Target, the thiol:disulfide interchange protein DsbE from Gammaproteobacteria: MQGDKTLTQADLQGKPALVNVWATWCISCRVEHPVLNKLAEKGVVIYGINYKDDNASALKWLAEFHNPYQLDIRDEDGNLGLNLGVYGAPETFFIDAKGVIRDKFVGVIDETVWREQLAAKYQALVDEAKP

Starting binder, a 94-residue minibinder: GKVTLEEFMKYGKEKNKIADKLIEKYPEKKEDIRALLYYQRNIGLLGLPGKAFDKIVKKAKKKKKKLTKEEREEIFDSLFSDERSKRARKEILQ

Modelled complex:
Amino acid sequence: MQGDKTLTQADLQGKPALVNVWATWCISCRVEHPVLNKLAEKGVVIYGINYKDDNASALKWLAEFHNPYQLDIRDEDGNLGLNLGVYGAPETFFIDAKGVIRDKFVGVIDETVWREQLAAKYQALVDEAKP
Amino acid sequence: GKVTLEEFMKYGKEKNKIADKLIEKYPEKKEDIRALLYYQRNIGLLGLPGKAFDKIVKKAKKKKKKLTKEEREEIFDSLFSDERSKRARKEILQ
């Protein structure tokens, strides 16, 4: 976890990614965390933004419940979240291979939501990234 | 059109600087100003579809109603005057 790093165009180039805004105080984030772990195991690139949260609490959570994030960005004061137009957690941005925001999902990503609403959207971004 | 995540964050940073000055002037309106800014970015730049869009518009109109005429003019002239805010400004002020 890198406290002062932000996401750059270079971080996002090359393949689609999710950017997931989360916090240990967010009960709904606990519900979606296992789904995020499964997606990461299948090769979905997920970046975390740990919004208005204590870093020690965040590290404990990721050690206990597994870490799905390729990079998790500390946002302890919430300024990064405010710059992203975030009002709470969880919120998830869908980023294409050129770093462009293609969609945003507000709410819990459980298995049903992923399967029925989001998987096809993500797959379309993957397909667009192919030469 | 399209906005990269990096561009979106830079836009948000500039708007948050303006919002901080407004909040300094109207500290009791901090949450109202932040809610309008959330609406501006989600409606104006990302275009939330359907049901989520309706909720955000309703929230933004409720926040507008809490403002005096002077507050509304200053907030909208400062935060919602750029081209990327045009749709959001129209929806809220109707």

The site on the target combines a hydrophobic patch (L7, L12, L80, L84, F93, I95, I101), the stretch from L82 to Y87, a loop around G99, and the charged E91 and K104. The binder meets it with its N-terminal loop and first two helices.

Nothing here is measured in a lab: every structure and every effect comes from a prediction model. Each design mutates the best one so far, called the incumbent, and is compared with it.

## Design 1

Do M9K, R41D and E74R improve the starting binder? It appears not; predicted binding worsens sharply.

The model cannot place this design reliably. In the incumbent, binder M9 rests on target L80 and L84, and binder R41 hydrogen-bonds to the backbone of target L82 and N83. Lysine brings charge to a greasy patch, and aspartate cannot donate arginine's hydrogen bonds, so either could be responsible. Binder E74 has no stable contact to lose.

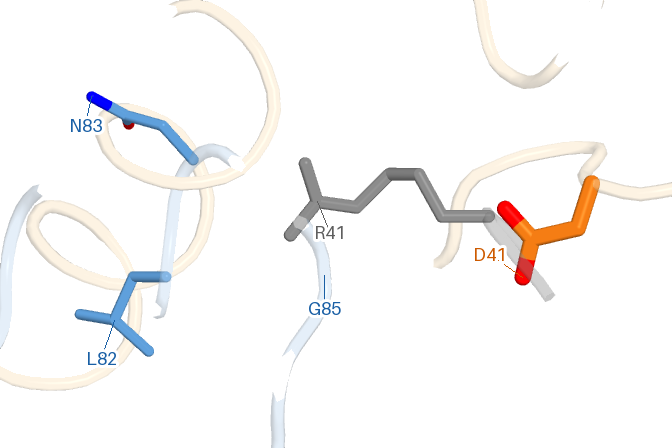
R41D, overlaid on the earlier pose near target L82, N83 and G85, with the old side chain gray, the new one orange and target residues blue. Only one of the repeated predictions is pictured each time, with dashes for its possible hydrogen bonds; some don't hold up in repeat predictions, and the text doesn't count them.

## Design 2

Are F8L, K13F and L46F expected to increase affinity? No; a large decrease is expected.

No dependable pose emerges. In the incumbent, binder F8 covers target L84, F93 and I101, binder K13 lies against target N83, and binder L46 touches target I101 and K104. Leucine may underfill the first spot, or a new ring may crowd either of the others.

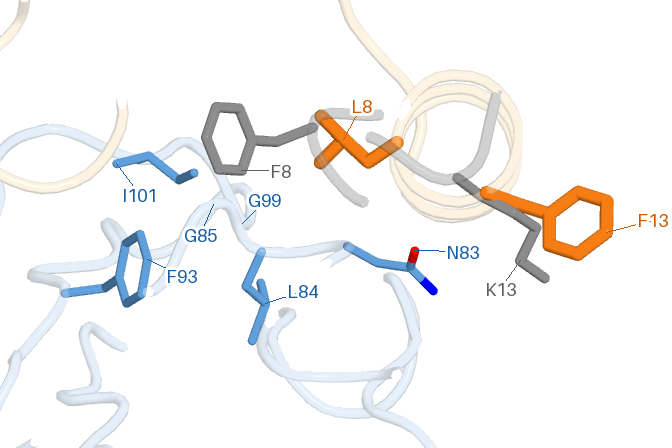
F8L and K13F, overlaid on the earlier pose near target N83, L84, F93 and I101.

## Design 3

How should R34M compare with the incumbent? Binding is likely much impaired.

Binder R34, in helix 2, packs against target L82, and with methionine the complex becomes uncertain. Methionine could pack there too, so that contact does not explain the loss. Arginine's charge or polar tip may matter.

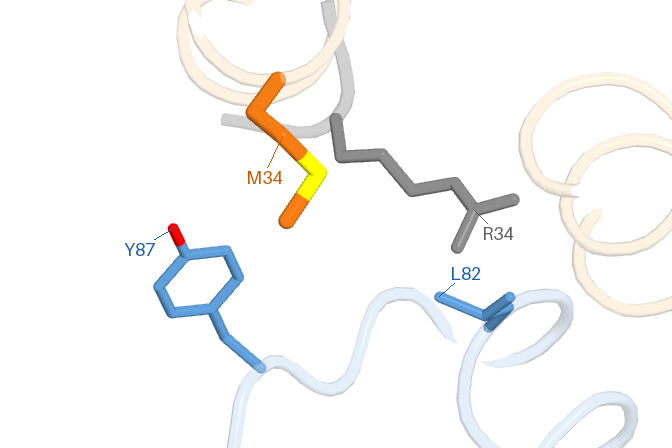
R34M, overlaid on the earlier pose beside target L82 and Y87.

## Design 4

Would you expect T4M to loosen the binder's hold? Yes, the predicted hold loosens greatly.

Binder T4, in the N-terminal loop, nestles against target Q9, G99 and V100. The mutant has no trustworthy pose. Its two neighbors in the chain normally make backbone hydrogen bonds to the target, and a short, branched threonine may support that arrangement better than a long, flexible methionine.

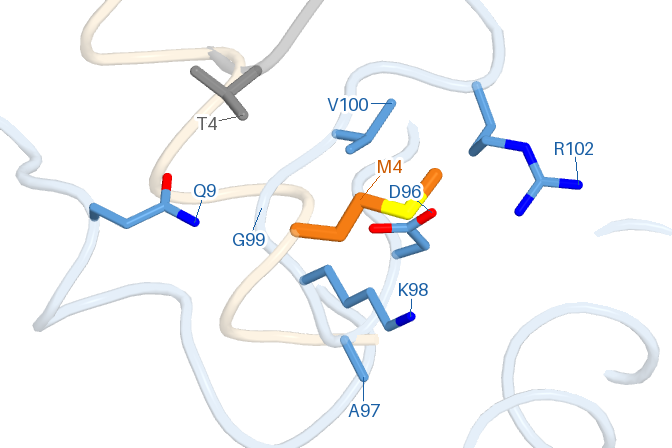
T4M, overlaid on the earlier pose near target Q9, G99 and V100.

## Design 5

Is the binder improved by L5I and Y38R? It appears not; modelled binding falls steeply.

The pose becomes unreliable. In the incumbent, binder L5 sits among target L7, L12, L84, I95 and I101, with a backbone hydrogen bond to target G99. Binder Y38 lies along target G85 to Y87 and hydrogen-bonds to target E91. Isoleucine branches nearer the backbone and may fit the pocket poorly, while arginine gives up the flat ring. The two effects cannot be separated.

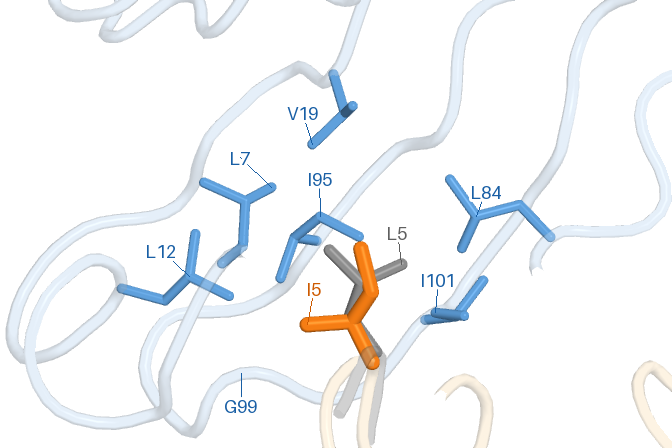
L5I among target L7, L12, L84, I95 and I101.

## Design 6

Should L5I, G12L and K13Y raise affinity? No; a large drop is expected.

Again the model finds no convincing placement. Binder G12 only grazes target N83, and binder K13 rests against it, so leucine and tyrosine may crowd this polar residue. L5I has now appeared in two heavy losses, which makes it suspect without isolating it.

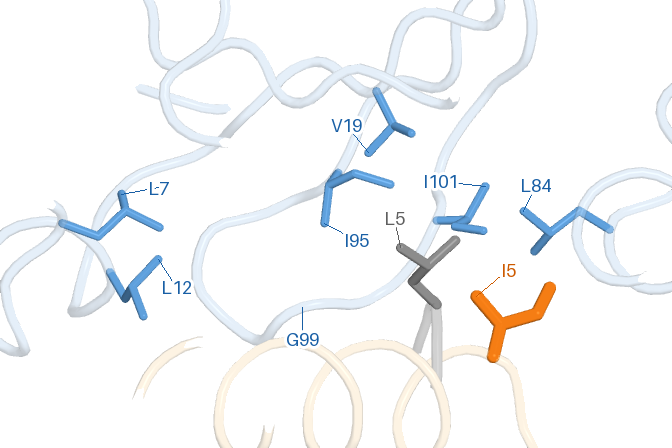
L5I with target L7, L12, V19, L84 and I101 around it.

## Design 7

What binding outcome is expected from K2F, N16E and Y38F? It is likely far weaker than the incumbent's.

The docking is uncertain, leaving only the old contacts as clues. K2F removes a positive charge near target R102, which seems harmless. But binder N16 hydrogen-bonds to target N83 and the L82 backbone, and glutamate lacks its donor group. Y38F also deletes the hydroxyl that bonds to target E91. Either polar loss could contribute.

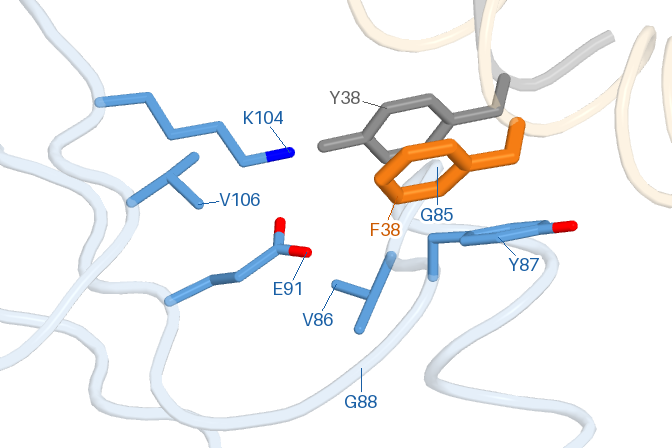
Y38F, overlaid on the earlier pose near target G85, V86, Y87 and E91.

## Design 8

Would N42R weaken the binder's grip? Yes, the model predicts a much weaker grip.

Binder N42, in helix 2, accepts a hydrogen bond from target K104. Arginine cannot take over that role and brings a bulky positive group toward the lysine. This plausibly explains why no clear pose survives.

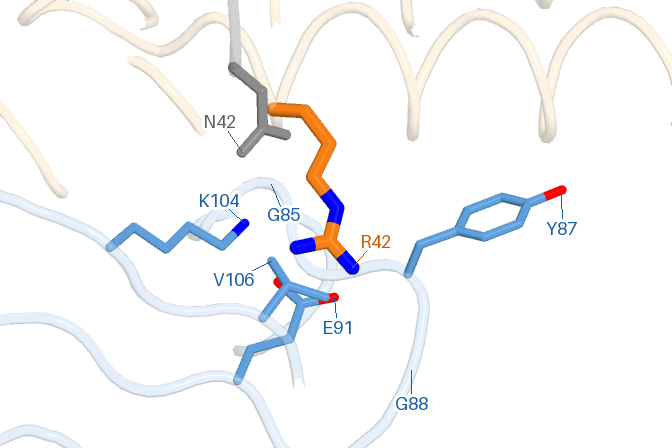
N42R, overlaid on the earlier pose near target G85, E91 and K104.

## Design 9

Do E6L and Y38H make a better binder? It appears not; predicted binding is far worse.

The model cannot settle on a complex. Leucine forfeits the hydrogen bond from binder E6 to the backbone of target Q9, and histidine may be too short to reach target E91. All three replacements of binder Y38 accompany large losses, though always alongside other mutations.

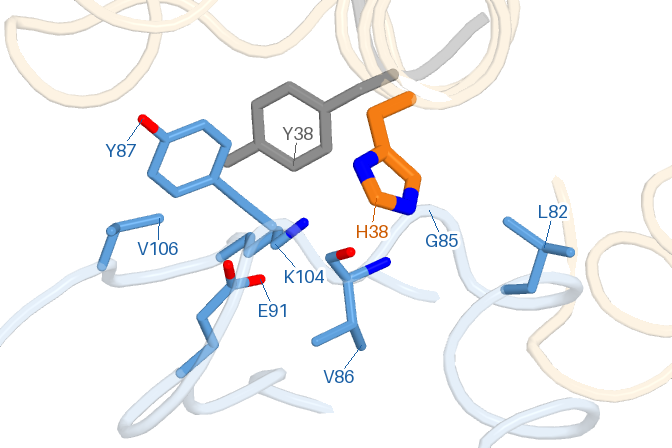
Y38H near target G85, V86, Y87 and E91.

## Design 10

Is F8Y expected to increase affinity? Yes, an increase is expected, and this design becomes the incumbent.

Binder Y8, in helix 1, keeps the ring against target L84 and I101 but loses target F93. Binder R34 gains target Y87, while binder M9 loses target L80 and binder L46 loses target K104. The added hydroxyl makes no evident hydrogen bond to the target, so the contacts do not explain the gain.

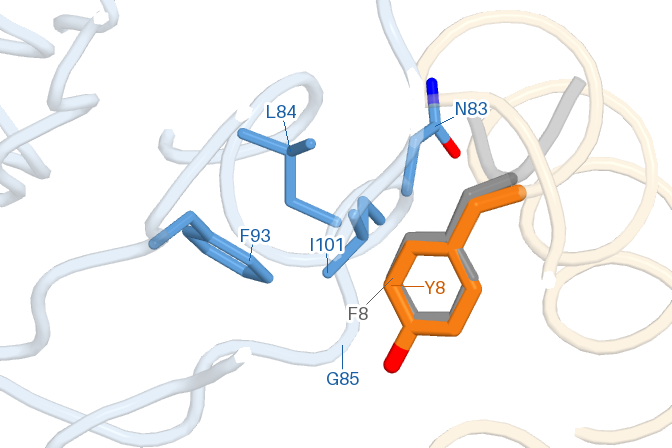
F8Y beside target L84, F93 and I101.

## Design 11

Where should V3I stand against the incumbent? Binding is likely comparable, so the mutation is not kept.

Binder position 3 makes a backbone-to-backbone hydrogen bond with target I101 before and after. A slightly larger branched side chain presumably matters little when the main chain makes the contact.

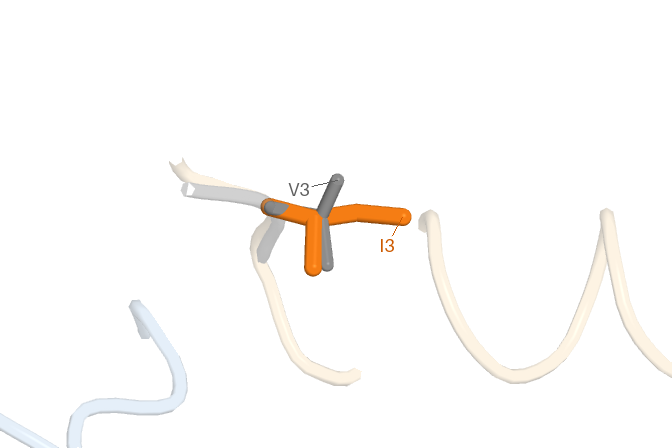
V3I, with no target residue close enough to be drawn.

## Design 12

Would you expect T4M, K13L and A35W to loosen the hold? Yes, it is predicted to loosen greatly.

Binder position 4 shifts from target G99 to V100, binder L13 scarcely reaches target N83, and binder L5 loses target L84. New packing of binder W35 on target Y87 and binder M9 on target L80 does not compensate. T4M, harmful alone earlier, is the leading suspect, so the result says little about tryptophan.

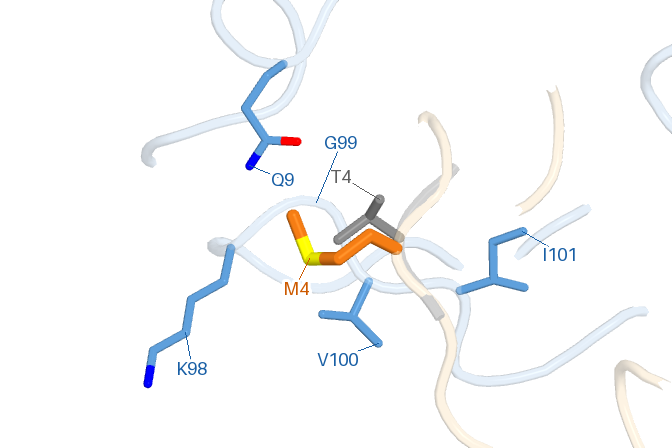
T4M near target Q9, G99 and V100.

## Design 13

Is the binder improved by M9I? It appears not; predicted binding hardly changes, and the incumbent stays.

Methionine and isoleucine at binder position 9 both pack against target L84. One hydrophobic side chain seems to serve as well as the other.

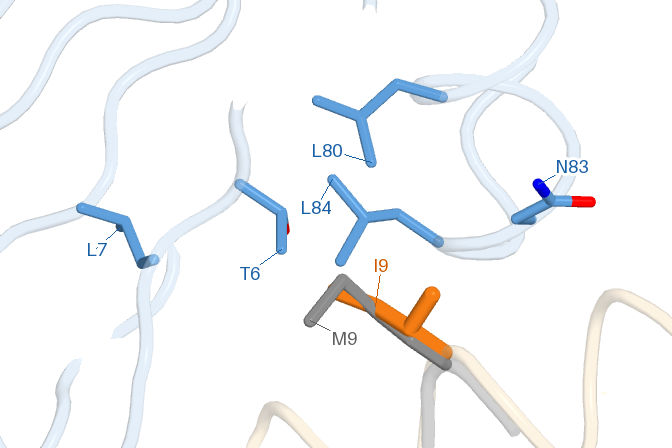
M9I near target L7, L80 and L84.

## Design 14

Are L48P, P49Q and A52M expected to raise affinity? No; little change is expected, and none is kept.

In the loop after helix 2, binder position 48 trades target K104 for K121, and binder Q49 brushes target F105 and V106. Binder position 52 has no lasting contact with either side chain. This rim of the interface seems tolerant.

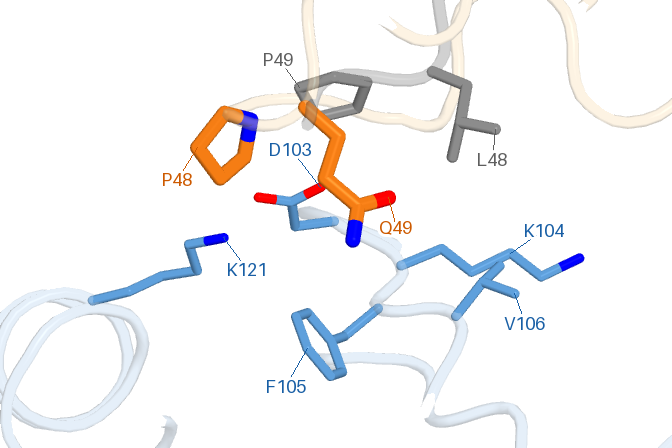
L48P and P49Q near target K104, F105, V106 and K121, with the old binder overlaid on the new pose.

## Design 15

How should V3I, M9I and F53Y together compare with the incumbent? Binding is likely improved, and all three are carried forward.

Binder I3 keeps its backbone bond to target I101, binder I9 now reaches target L80 as well as L84, and binder L5 gains target F93. Binder position 53, in helix 3, stays clear of the target. V3I and M9I were each neutral alone, so the fuller hydrophobic packing may reflect an indirect effect of F53Y or the combination.

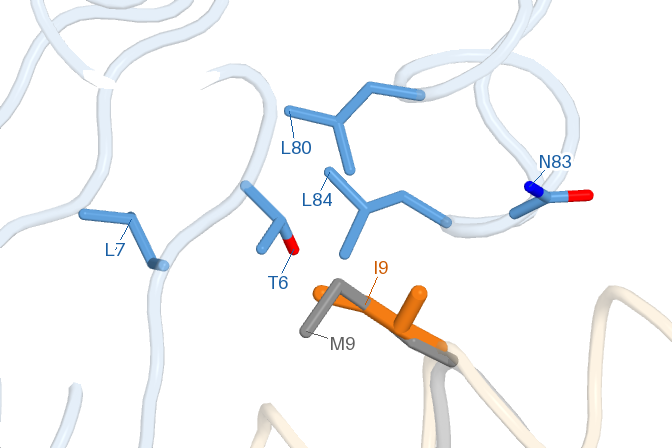
M9I beside target L80, N83 and L84.

## Design 16

Would A35Y and G47K slacken the binder's hold? No, the predicted hold tightens, and both join the incumbent.

Binder A35 makes no steady contact, whereas Y35 packs against target Y87. Binder E31 gains a hydrogen bond to that tyrosine and binder Y38 gains target V86, while binder R34 loses its packing on target Y87. Pairing two aromatic rings is a plausible source of the gain. Binder position 47 stays off the target, but an indirect contribution cannot be excluded.

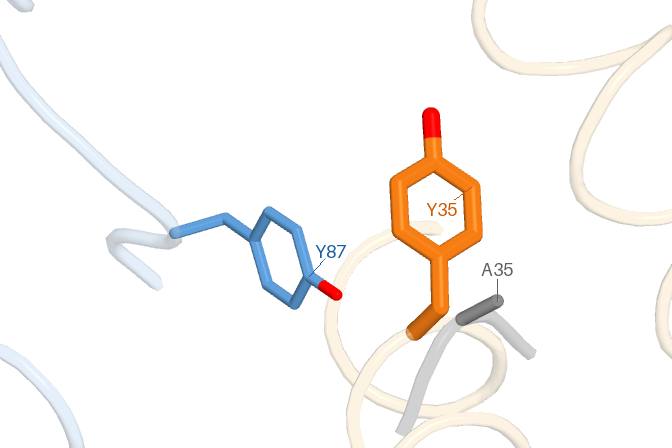
A35Y beside target Y87.

## Design 17

Do K15R and E83P improve the binder? It appears not; modelled binding is about the same, and neither is kept.

Neither binder position, in helices 1 and 5, has a stable target contact before or after. Binder L46 loses its packing on target K104 at no apparent cost.

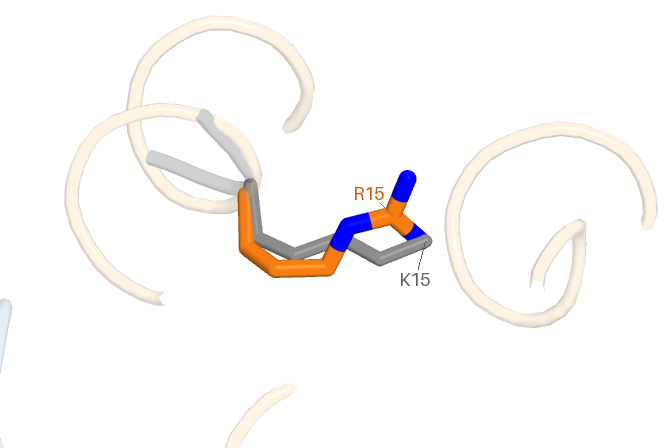
K15R, with no target residue near enough to be drawn.

## Design 18

Should I3E, E6D and N16R increase affinity? No; a decrease is expected.

Binder E3 keeps the backbone bond to target I101. Binder R16 still bonds to target N83 but trades the L82 backbone bond for bonds to target N79. The shorter binder D6 loses the packing on target T8 and Q9 and the bond to the Q9 backbone. Nearby, binder T4, L5 and I9 lose target G99, I95 and L80, respectively. A less well seated N-terminal segment may outweigh the new bonds and the new contact between binder P49 and target F105.

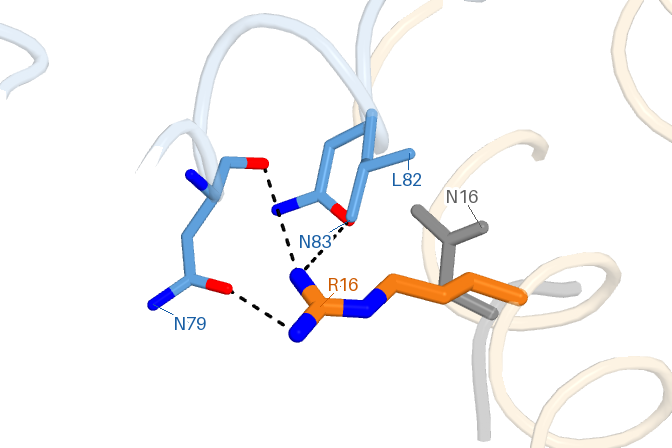
N16R near target N79, L82 and N83.

## Design 19

What is the expected outcome of R34Y and A52G? Binding is likely impaired relative to the incumbent.

Binder R34 only skims target L82 and Y87, and tyrosine keeps just the latter. In this incumbent, binder A52 packs on target V106; glycine loses that contact and may destabilize helix 3. Binder K2 also moves near the like-charged target R102. Either mutation could be responsible, though replacing R34 was already costly on its own.

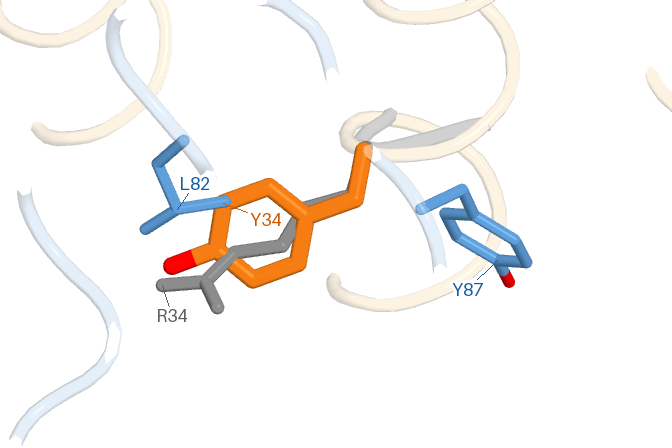
R34Y near target L82 and Y87.

## What this target wants

The best overall is design 16, which carries V3I, F8Y, M9I, A35Y, G47K and F53Y. Its modelled interface is confident, and it is predicted to bind far better than the starting binder.

Final sequence: GKITLEEYIKYGKEKNKIADKLIEKYPEKKEDIRYLLYYQRNIGLLKLPGKAYDKIVKKAKKKKKKLTKEEREEIFDSLFSDERSKRARKEILQ

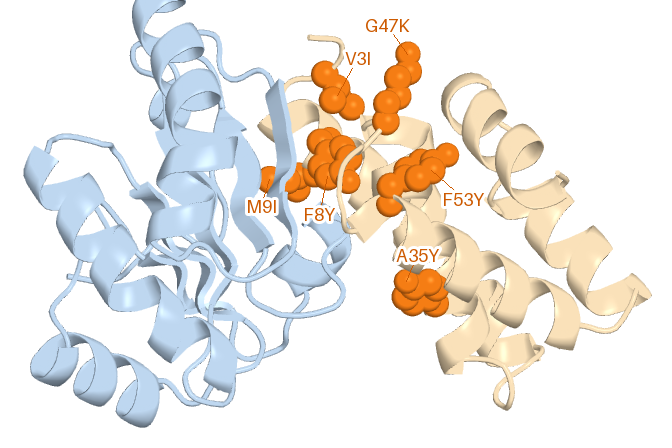
The final complex, with the target pale blue, the binder pale orange and the side chains that differ from the start as orange spheres.

The predictions favor a hydrophobic anchor of binder L5, Y8 and I9 or M9 on the target patch around L84, F93 and I101, with binder L46 alongside. Tyrosine outperforms phenylalanine at position 8. The binder's N-terminal segment makes backbone bonds to target G99 and I101, and does best with the compact T4 and with E6 reaching target Q9.

Along target L82 to Y87, the favored binder residues are the hydrogen-bonding N16 and R41, the long K13, and aromatic rings at 35 and 38, with Y38 bonding to target E91 and E31 to target Y87. Support for these comes from contacts and combined mutations. Single mutations argue more directly for keeping the neutral acceptor N42 opposite target K104, and for keeping R34 despite its faint final contacts.

The predictions most clearly disfavor methionine at binder positions 4 and 34 and arginine at 42. Less certainly, they warn against isoleucine at 5, charge at 9, bulky hydrophobic residues at 13, acidic residues at 16 or 41, and any replacement of Y38. Binder positions 15, 48, 49 and 83 appear tolerant of the changes tried.